The binder covers a surface of the Kiloniella head-tail adaptor protein made of strands and neighbouring loops, where leucines and a tryptophan lie among polar and charged side chains. The binder is a nanobody, with three variable loops, CDR1 to CDR3.

Target: MNKGRLRERISLQELSLVSDGGGGQTETWGEVAKVWANVKPLSGREQITADKEASTTLYRIKIRSRGISSSWRVVWGSKILNIREILEGDSSERYLFFNAELGAAT

Starting nanobody: QVQLQESGGGLVQAGGSLRLSCTASGRLFSNNIVGWFRQAPGKEREFVATVIWGSDKTDYADSVKGRFTISRDNAKNTVYLQMNSLKPEDTAVYYCAARQPLRRPRPVEYDYWGQGTQVTVSS

Structure prediction before any mutation:
């Protein structure tokens, strides 16, 4: 099996808030892009190194380089992952790595 | 766990300006929504403004558009509300609040609230 290949399909989504003008708001998540990704859950040791305060599973995600914002989210199948930390690319700079945390169902 | 503390309230003449600050203790994530609400005596609390912590996206109540500006300084863990052209009807206790985005559509509820700061606008 070719580890690290971009075999998973994820949706990168951006949050917008729409006010009703009278004290209410609605949230919309707009898809910015669907991209191919490698998605790897971090081990307990890797997760502590990456984010001691994470409350759920942290994933390392690899995509081809593009702009992303830490305020976006990832949708991967039925999972919603909150982007936490954008990492430096590898030495080739063709890939972007970031950590995302599995969100609580609310 | 996030605790919020407002400051900057006070007495100001109509037409004047004030800047409120809300400093968070604890971690705010980039997709958190931080905002200001206000409550005048005998009235329901109403939305004033919000910002997404990690972006430029803001939202305002119609009653304050063009007069109030919400901003943030992530390094200081602080959200500001610049209030210009103040009117007597802006008199209220102003509250800072923070929440996470909702996974599913439902009524918005804020998870963390500050104690409030009084703003009084005299004629």
């Amino acid at each position: 099996m070719n580890k690290g290949r971009l075999r998973e399909r994820i949706s990168l989504q951006e949050l917008s808030l729409v006010s009703d003008g009278g004290g209410g708001q609605t949230e919309t998540w707009g898809e910015v892009a669907k991209v191919w990704a490698n998605v790897k859950p971090l081990s307990g040791r890797e997760q502590i190194t990456a984010d001691k305060e994470a409350s759920t599973t942290l994933y390392r995600i690899k995509i081809r380089s593009r702009g992303i914002s830490s305020s976006w989210r990832v949708v991967w199948g039925s999972k919603i992952l909150n982007i936490r930390e954008i990492l430096e690319g590898d030495s080739s700079e063709r890939y972007l790595f970031f950590n995302a945390e599995l969100g609580a169902a609310t | 766990q996030v605790q919020l503390q407002e400051s900057g309230g006070g007495l100001v003449q109509a037409g004047g300006s004030l800047r409120l600050s809300c400093t968070a203790s604890g971690r705010l994530f980039s997709n958190n929504i931080v905002g200001w609400f206000r409550q005048a005596p005998g009235k329901e609390r109403e939305f004033v403004a919000t910002v997404i912590w990690g972006s430029d996206k803001t939202d305002y109540a119609d009653s304050v558009k063009g007069r109030f500006t919400i901003s943030r300084d992530n390094a200081k863990n602080t959200v500001y509300l610049q209030m210009n052209s103040l009117k007597p009807e802006d008199t209220a206790v102003y509250y800072c609040a923070a929440r996470q985005p909702l996974r599913r559509p439902r009524p918005v509820e804020y998870d963390y609230w500050g104690q409030g700061t009084q703003v009084t606008v005299s004629s």

Every structure and binding effect here is a computed estimate, not a measurement. Numbering is sequential along each chain, and residues belong to the binder unless marked as the target's. The starting design is the initial running best.

## Positions 104 and 106

Q: Would Arg104Tyr + Arg106His be a stronger or a weaker candidate for binding?

A: Weaker, by prediction. In CDR3, Arg104 only grazes target Thr106 and Arg106 has no steady partner, so their contacts do not explain the loss. The candidate cannot be placed reliably on the target.

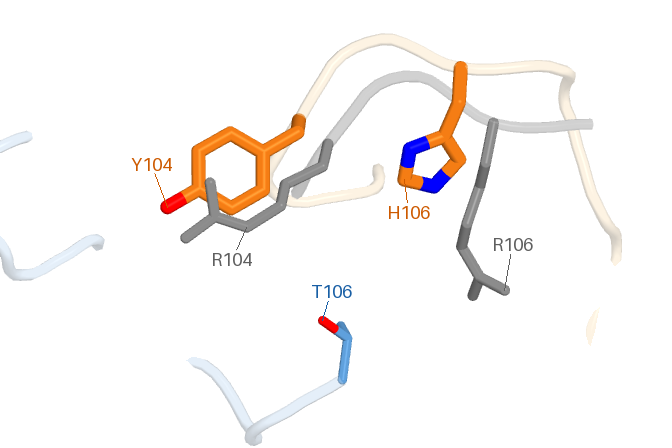
Arg104Tyr + Arg106His near target Thr106, with old side chains gray, new ones orange and target residues blue. These views use one predicted model apiece and draw its polar contacts as dashes; the text counts only contacts that most of the models share.

## Positions 33 and 101

Q: Does Ile33Phe + Pro101Val bring stronger predicted binding than the running best?

A: No, it weakens. CDR1's Ile33 rests on target Leu15 and Leu17, and CDR3's Pro101 on target Leu15 and Trp29. Both replacements are hydrophobic, yet no dependable pose emerges. Losing proline's rigidity may unsettle the loop.

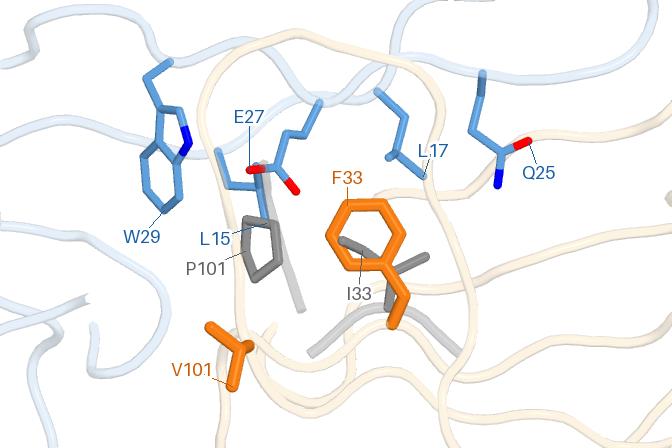
Ile33Phe + Pro101Val with target Leu15, Leu17 and Trp29.

## Positions 30 and 31

Q: Does Ser30Gln + Asn31Leu make a weaker binder in the model?

A: Yes, far weaker. These CDR1 residues originally make hydrogen bonds, Ser30 to target Ser70 and Asn31 to target Asn82. The new pose is uncertain, but glutamine may be too long here, and leucine's side chain cannot hydrogen-bond.

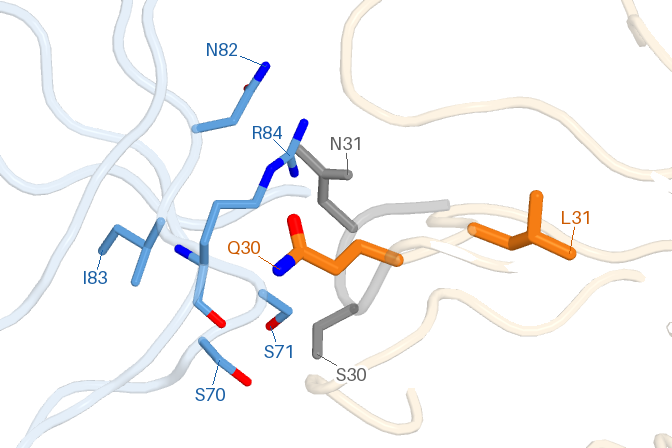
Ser30Gln + Asn31Leu laid onto the earlier pose, beside target Ser70, Ser71 and Asn82.

## Positions 33 and 52

Q: Would Ile33Phe + Ile52Tyr bind more strongly or more weakly, as modelled?

A: Much more weakly, it seems. Ile33 and CDR2's Ile52 share target Leu15 and Leu17. Two rings might crowd that patch, though there is no trustworthy pose to check.

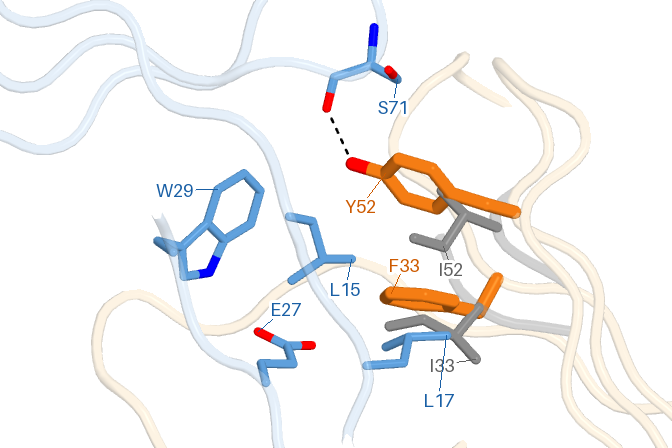
Ile33Phe + Ile52Tyr with target Leu15 and Leu17.

## Positions 59 and 102

Q: Does Asp59Tyr + Leu102Arg strengthen predicted binding?

A: Yes, and this becomes the running best. In CDR2, Asp59 hydrogen-bonds to target Ser19 and Gln25, whereas Tyr59 lies against target Leu17 and bonds to its backbone, suiting a spot both greasy and polar. Arg102 keeps its predecessor's backbone bond to target Glu27 and adds one to target Trp29. Elsewhere in CDR3, Arg106 and Val108 pair backbone to backbone with target Glu27 and Gln25, although Arg27 loses its salt bridge to target Asp51.

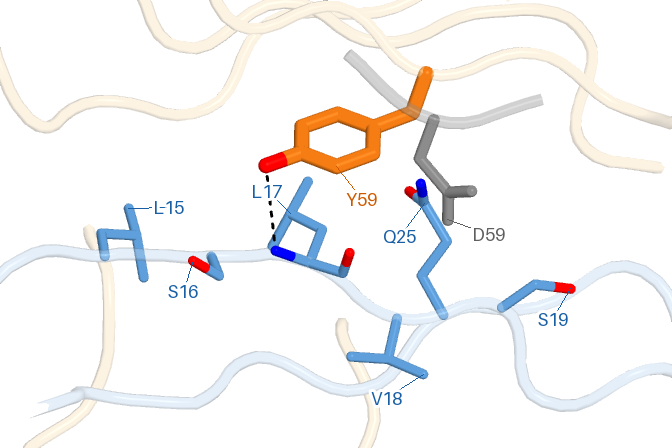
Asp59Tyr with target Leu17, Ser19 and Gln25.

## Positions 59 and 104

Q: Is Tyr59Asp + Arg104Ile expected to weaken binding?

A: Yes, it is. Asp59 leaves target Leu17 for target Ser19 and Gln25. Ile104 gains a backbone bond with target Thr106, but the backbone pairing of Arg106 and Val108 disappears, a plausible cost.

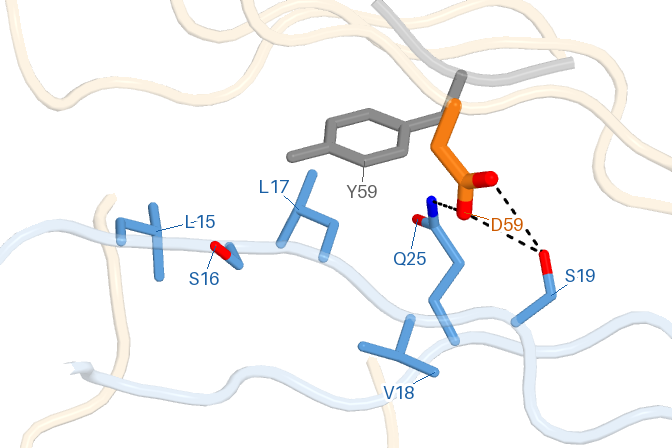
Tyr59Asp with target Leu17, Ser19 and Gln25.

## Positions 29 and 33

Q: Would Phe29Tyr + Ile33Phe be a stronger or a weaker candidate?

A: Stronger in the model, and both swaps carry forward. Tyr29 lies against target Arg84 as phenylalanine does, a common pairing of ring and positive charge. Phe33 keeps target Leu15 and Leu17 and also reaches target Glu27, while Arg27 regains target Asp51. The earlier losses with Phe33 may therefore reflect the accompanying swaps or the different background.

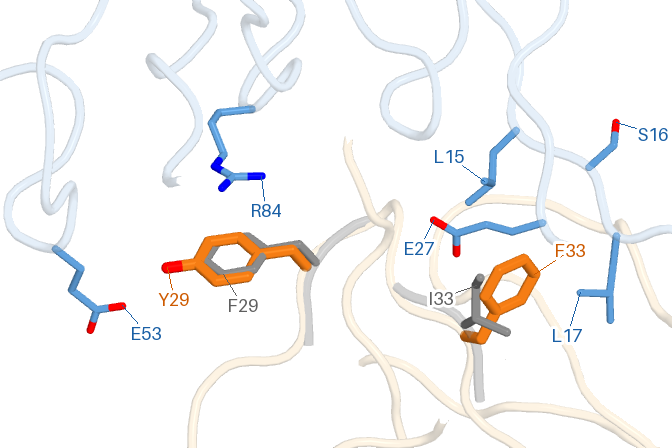
Phe29Tyr + Ile33Phe with target Leu15, Leu17, Glu27 and Arg84.

## Positions 33 and 102

Q: Does Phe33Ile + Arg102Phe improve on the running best's predicted binding?

A: No, binding weakens. Phe102 preserves the backbone bonds to target Glu27 and Trp29, but neither new side chain rests on that glutamate as the old ones do. Removing a positive charge near it may also hurt.

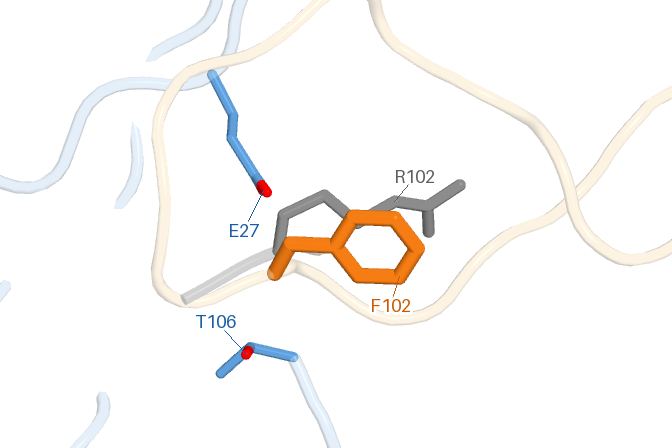
Arg102Phe with target Glu27 and Thr106.

## Positions 29 and 99

Q: Does Tyr29Ile + Arg99Pro make a weaker binder in the model?

A: Yes, weaker. Ile29 still meets target Arg84, though without a ring. In CDR3, Pro99 drops the salt bridge to target Glu27, and Arg103 loses its backbone bond to target Arg73. Proline may bend the loop unfavorably.

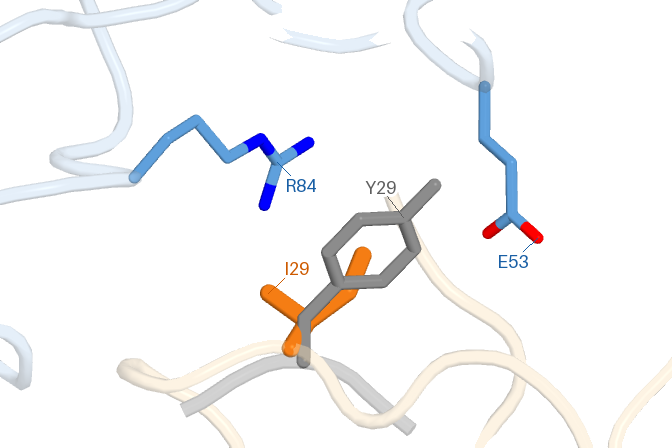
Tyr29Ile with target Glu53 and Arg84.

## Positions 30 and 99

Q: Would Ser30Arg + Arg99Tyr raise or lower predicted affinity?

A: Lower it, considerably. Arg30 touches target Ser70 but lacks serine's hydrogen bond. Tyr99 trades the salt bridge with target Glu27 for a hydrogen bond and packing, and Arg27 loses a salt bridge to target Glu53. Either new side chain could fit poorly.

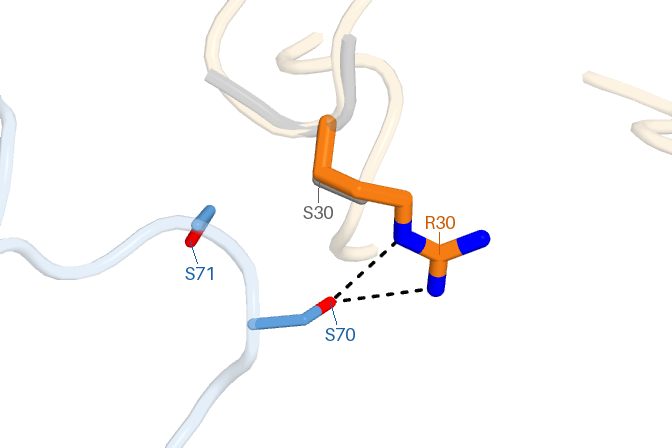
Ser30Arg with target Ser70 and Ser71.

## Positions 27 and 30

Q: Does Arg27Ser + Ser30Asn bring stronger computed binding?

A: No, far weaker binding. Asn30 still hydrogen-bonds to target Ser70, but Ser27 has no lasting contact. In CDR1, Arg27 bridges to target Asp51 and Glu53, and losing that attraction may outweigh relieving its repulsion from target Arg84.

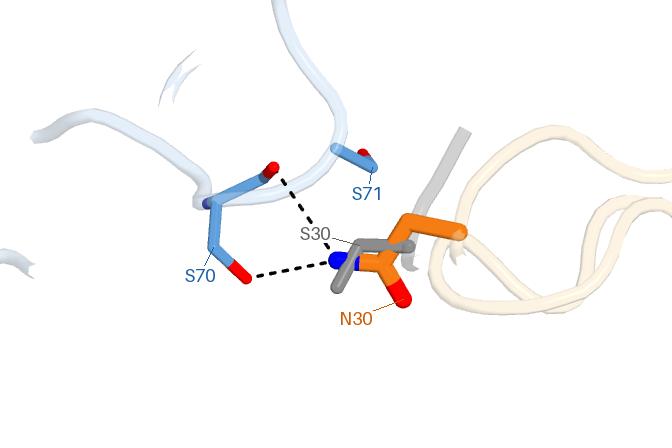
Ser30Asn with target Ser70 and Ser71.

## Positions 99 and 103

Q: Does Arg99Ala + Arg103Asn make a weaker binder, as predicted?

A: No, a stronger one, which becomes the running best. Ala99 gives up the salt bridge to target Glu27, so that bridge appears dispensable. Asn103 keeps contact with target Ile80 and the backbone bond to target Arg73, and both it and Arg104 gain backbone bonds to target Glu27. Smaller side chains may let CDR3 settle against this strand, with less positive charge near target Arg73.

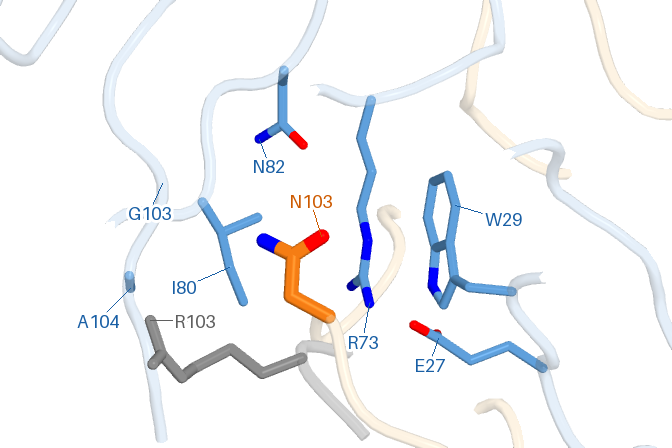
Arg103Asn with target Glu27, Arg73 and Ile80.

## Positions 103 and 104

Q: Would Asn103Arg + Arg104Ile be a stronger or a weaker candidate?

A: Weaker, the model suggests. Arg103 spreads onto target Ala105 and Thr106, but both positions lose their backbone bonds to target Glu27, and Ile104 lets go of target Thr106. The added packing apparently cannot compensate.

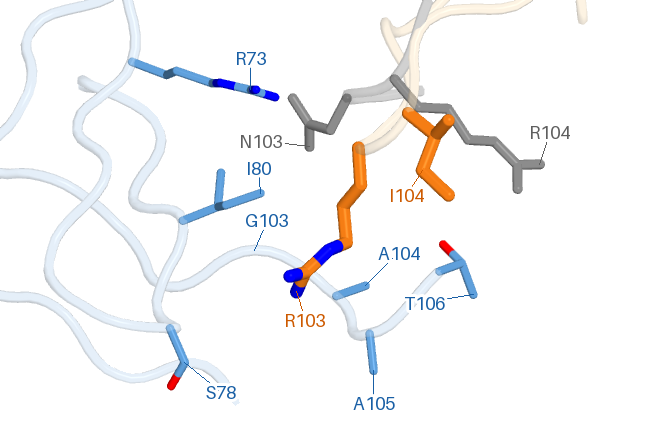
Asn103Arg + Arg104Ile with target Arg73, Ile80, Ala105 and Thr106.

## Positions 29 and 54

Q: Does Tyr29Leu + Gly54Trp strengthen modelled binding?

A: No, it weakens sharply. In CDR2, Trp54 reaches target Leu15 and Ser71, where glycine makes little contact. However, Leu29 leaves target Arg84, Arg27 loses target Asp51, and Ser30 loses target Ser70. Either the missing tyrosine or the bulky tryptophan could be dislodging CDR1.

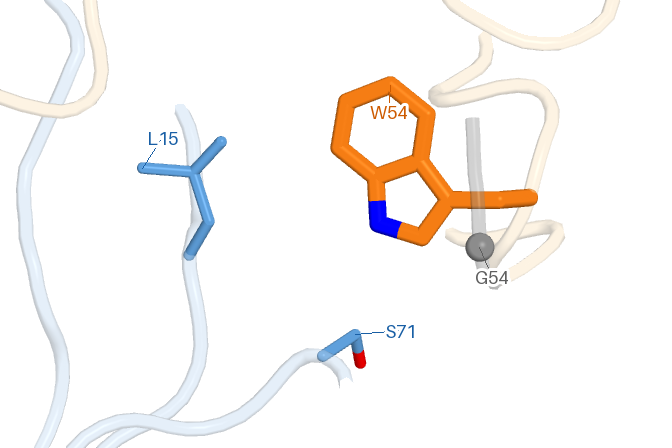
Gly54Trp with target Leu15 and Ser71.

## Positions 104 and 107

Q: Is Arg104Lys + Pro107Leu expected to make a weaker binder?

A: No, predicted binding is about the same, and the running best stays. Lys104 keeps a positive charge and touches target Thr106, but loses arginine's hydrogen bonds. Leu107 settles on target Gly24 and Gln25, improving on proline's faint contact. The effects may cancel.

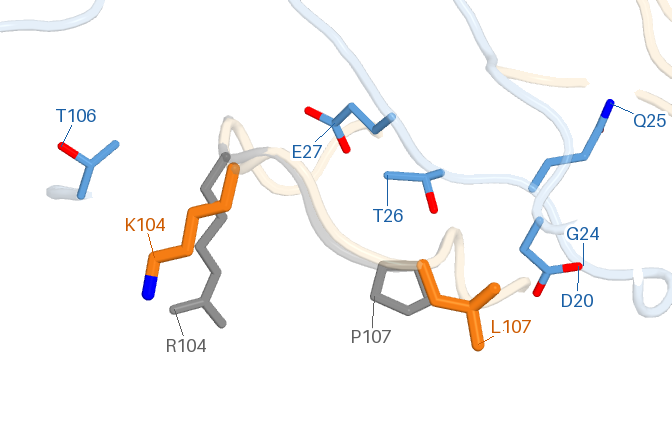
Arg104Lys + Pro107Leu with target Gly24, Gln25 and Thr106.

## Positions 59 and 103

Q: Would Tyr59Asp + Asn103Arg bind more strongly or more weakly in the model?

A: Far more weakly. Asp59 abandons target Leu17 for target Ser19 and Gln25. Arg103 gains bonds to target Ser78 and Thr106, but it and Arg104 lose their backbone bonds to target Glu27. That happens both times Arg103 returns, suggesting it shifts the loop.

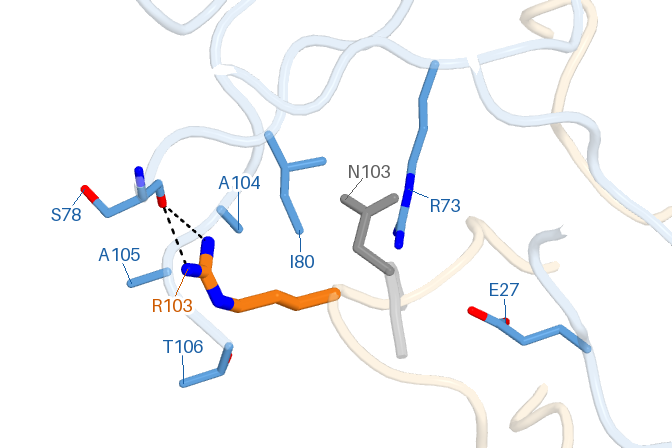
Asn103Arg with target Glu27, Ser78 and Thr106.

## Positions 57 and 102

Q: Does Lys57Thr + Arg102Phe bring stronger predicted binding?

A: No, much weaker. CDR2's Lys57 forms a salt bridge with target Glu14 and hydrogen bonds to target Ser16 and the Leu15 backbone. Short, neutral threonine keeps none of these. Phe102 retains its backbone bond to target Glu27 and touches target Thr106, while Arg104 loses its hold on both. Either swap could contribute.

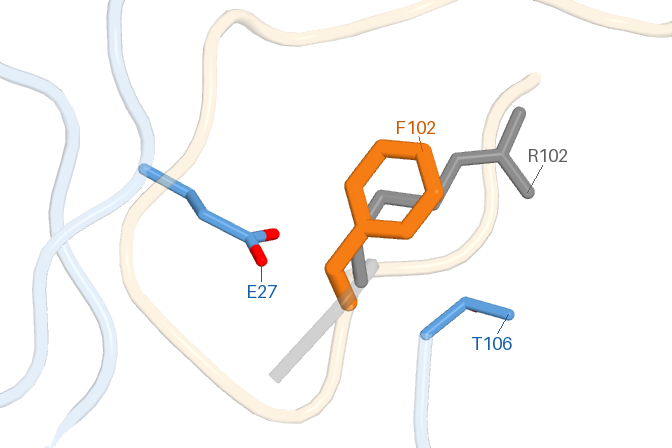
Arg102Phe with target Glu27 and Thr106.

## Positions 33 and 59

Q: Does Phe33Ile + Tyr59Asp weaken computed binding?

A: Yes, it does. Ile33 still meets target Leu15 and Leu17, but Asp59 exchanges target Leu17 for a hydrogen bond to target Gln25. New polar contacts from Asn31 and Thr50 apparently cannot replace the two rings.

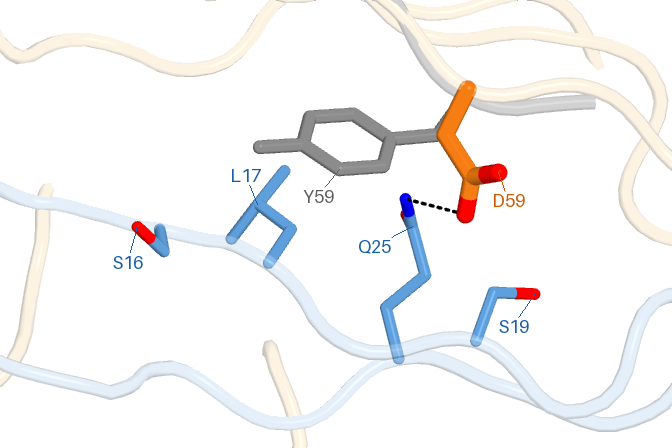
Tyr59Asp with target Leu17 and Gln25.

## The overall best

The best design carries Phe29Tyr + Ile33Phe + Asp59Tyr + Arg99Ala + Leu102Arg + Arg103Asn. It is predicted to bind far better than the start, with moderate confidence in its interface.

Final nanobody: QVQLQESGGGLVQAGGSLRLSCTASGRLYSNNFVGWFRQAPGKEREFVATVIWGSDKTYYADSVKGRFTISRDNAKNTVYLQMNSLKPEDTAVYYCAAAQPRNRPRPVEYDYWGQGTQVTVSS

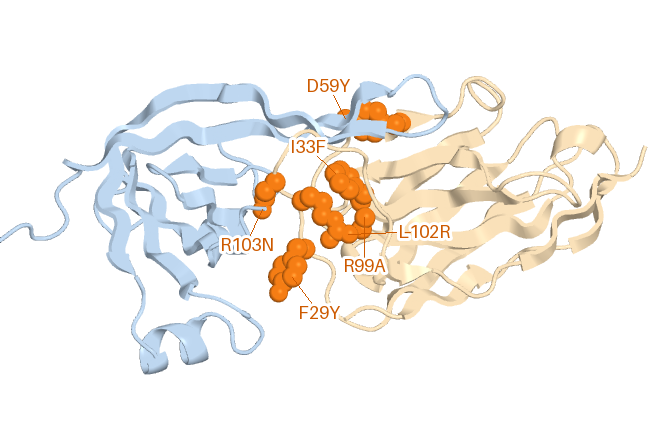
The final complex, target pale blue and binder pale orange, with side chains that differ from the start as orange spheres.

## What this target wants

Swaps come in pairs, so preferences at single positions are inferences. The predictions favor hydrophobic cover for target Leu15 and Leu17, from Phe33, Ile52 and Tyr59, with Pro101 against target Trp29. Around this they favor an aromatic ring at 29 against target Arg84, a small serine at 30 for target Ser70, and long positive side chains at 27 and 57 for target Asp51 and Glu14.

In CDR3, they favor backbone hydrogen bonds along target Gln25 and Glu27, supported by a small residue at 99, arginine at 102, asparagine at 103, and arginine or perhaps lysine at 104.

Candidates fare worse with larger residues at 30, aliphatic ones at 29, a return to aspartate at 59 or arginine at 103, phenylalanine at 102, or added rings at 52 or 54. Above all, the predictions discourage gaining a local contact at the cost of CDR1's anchors or CDR3's backbone bonds.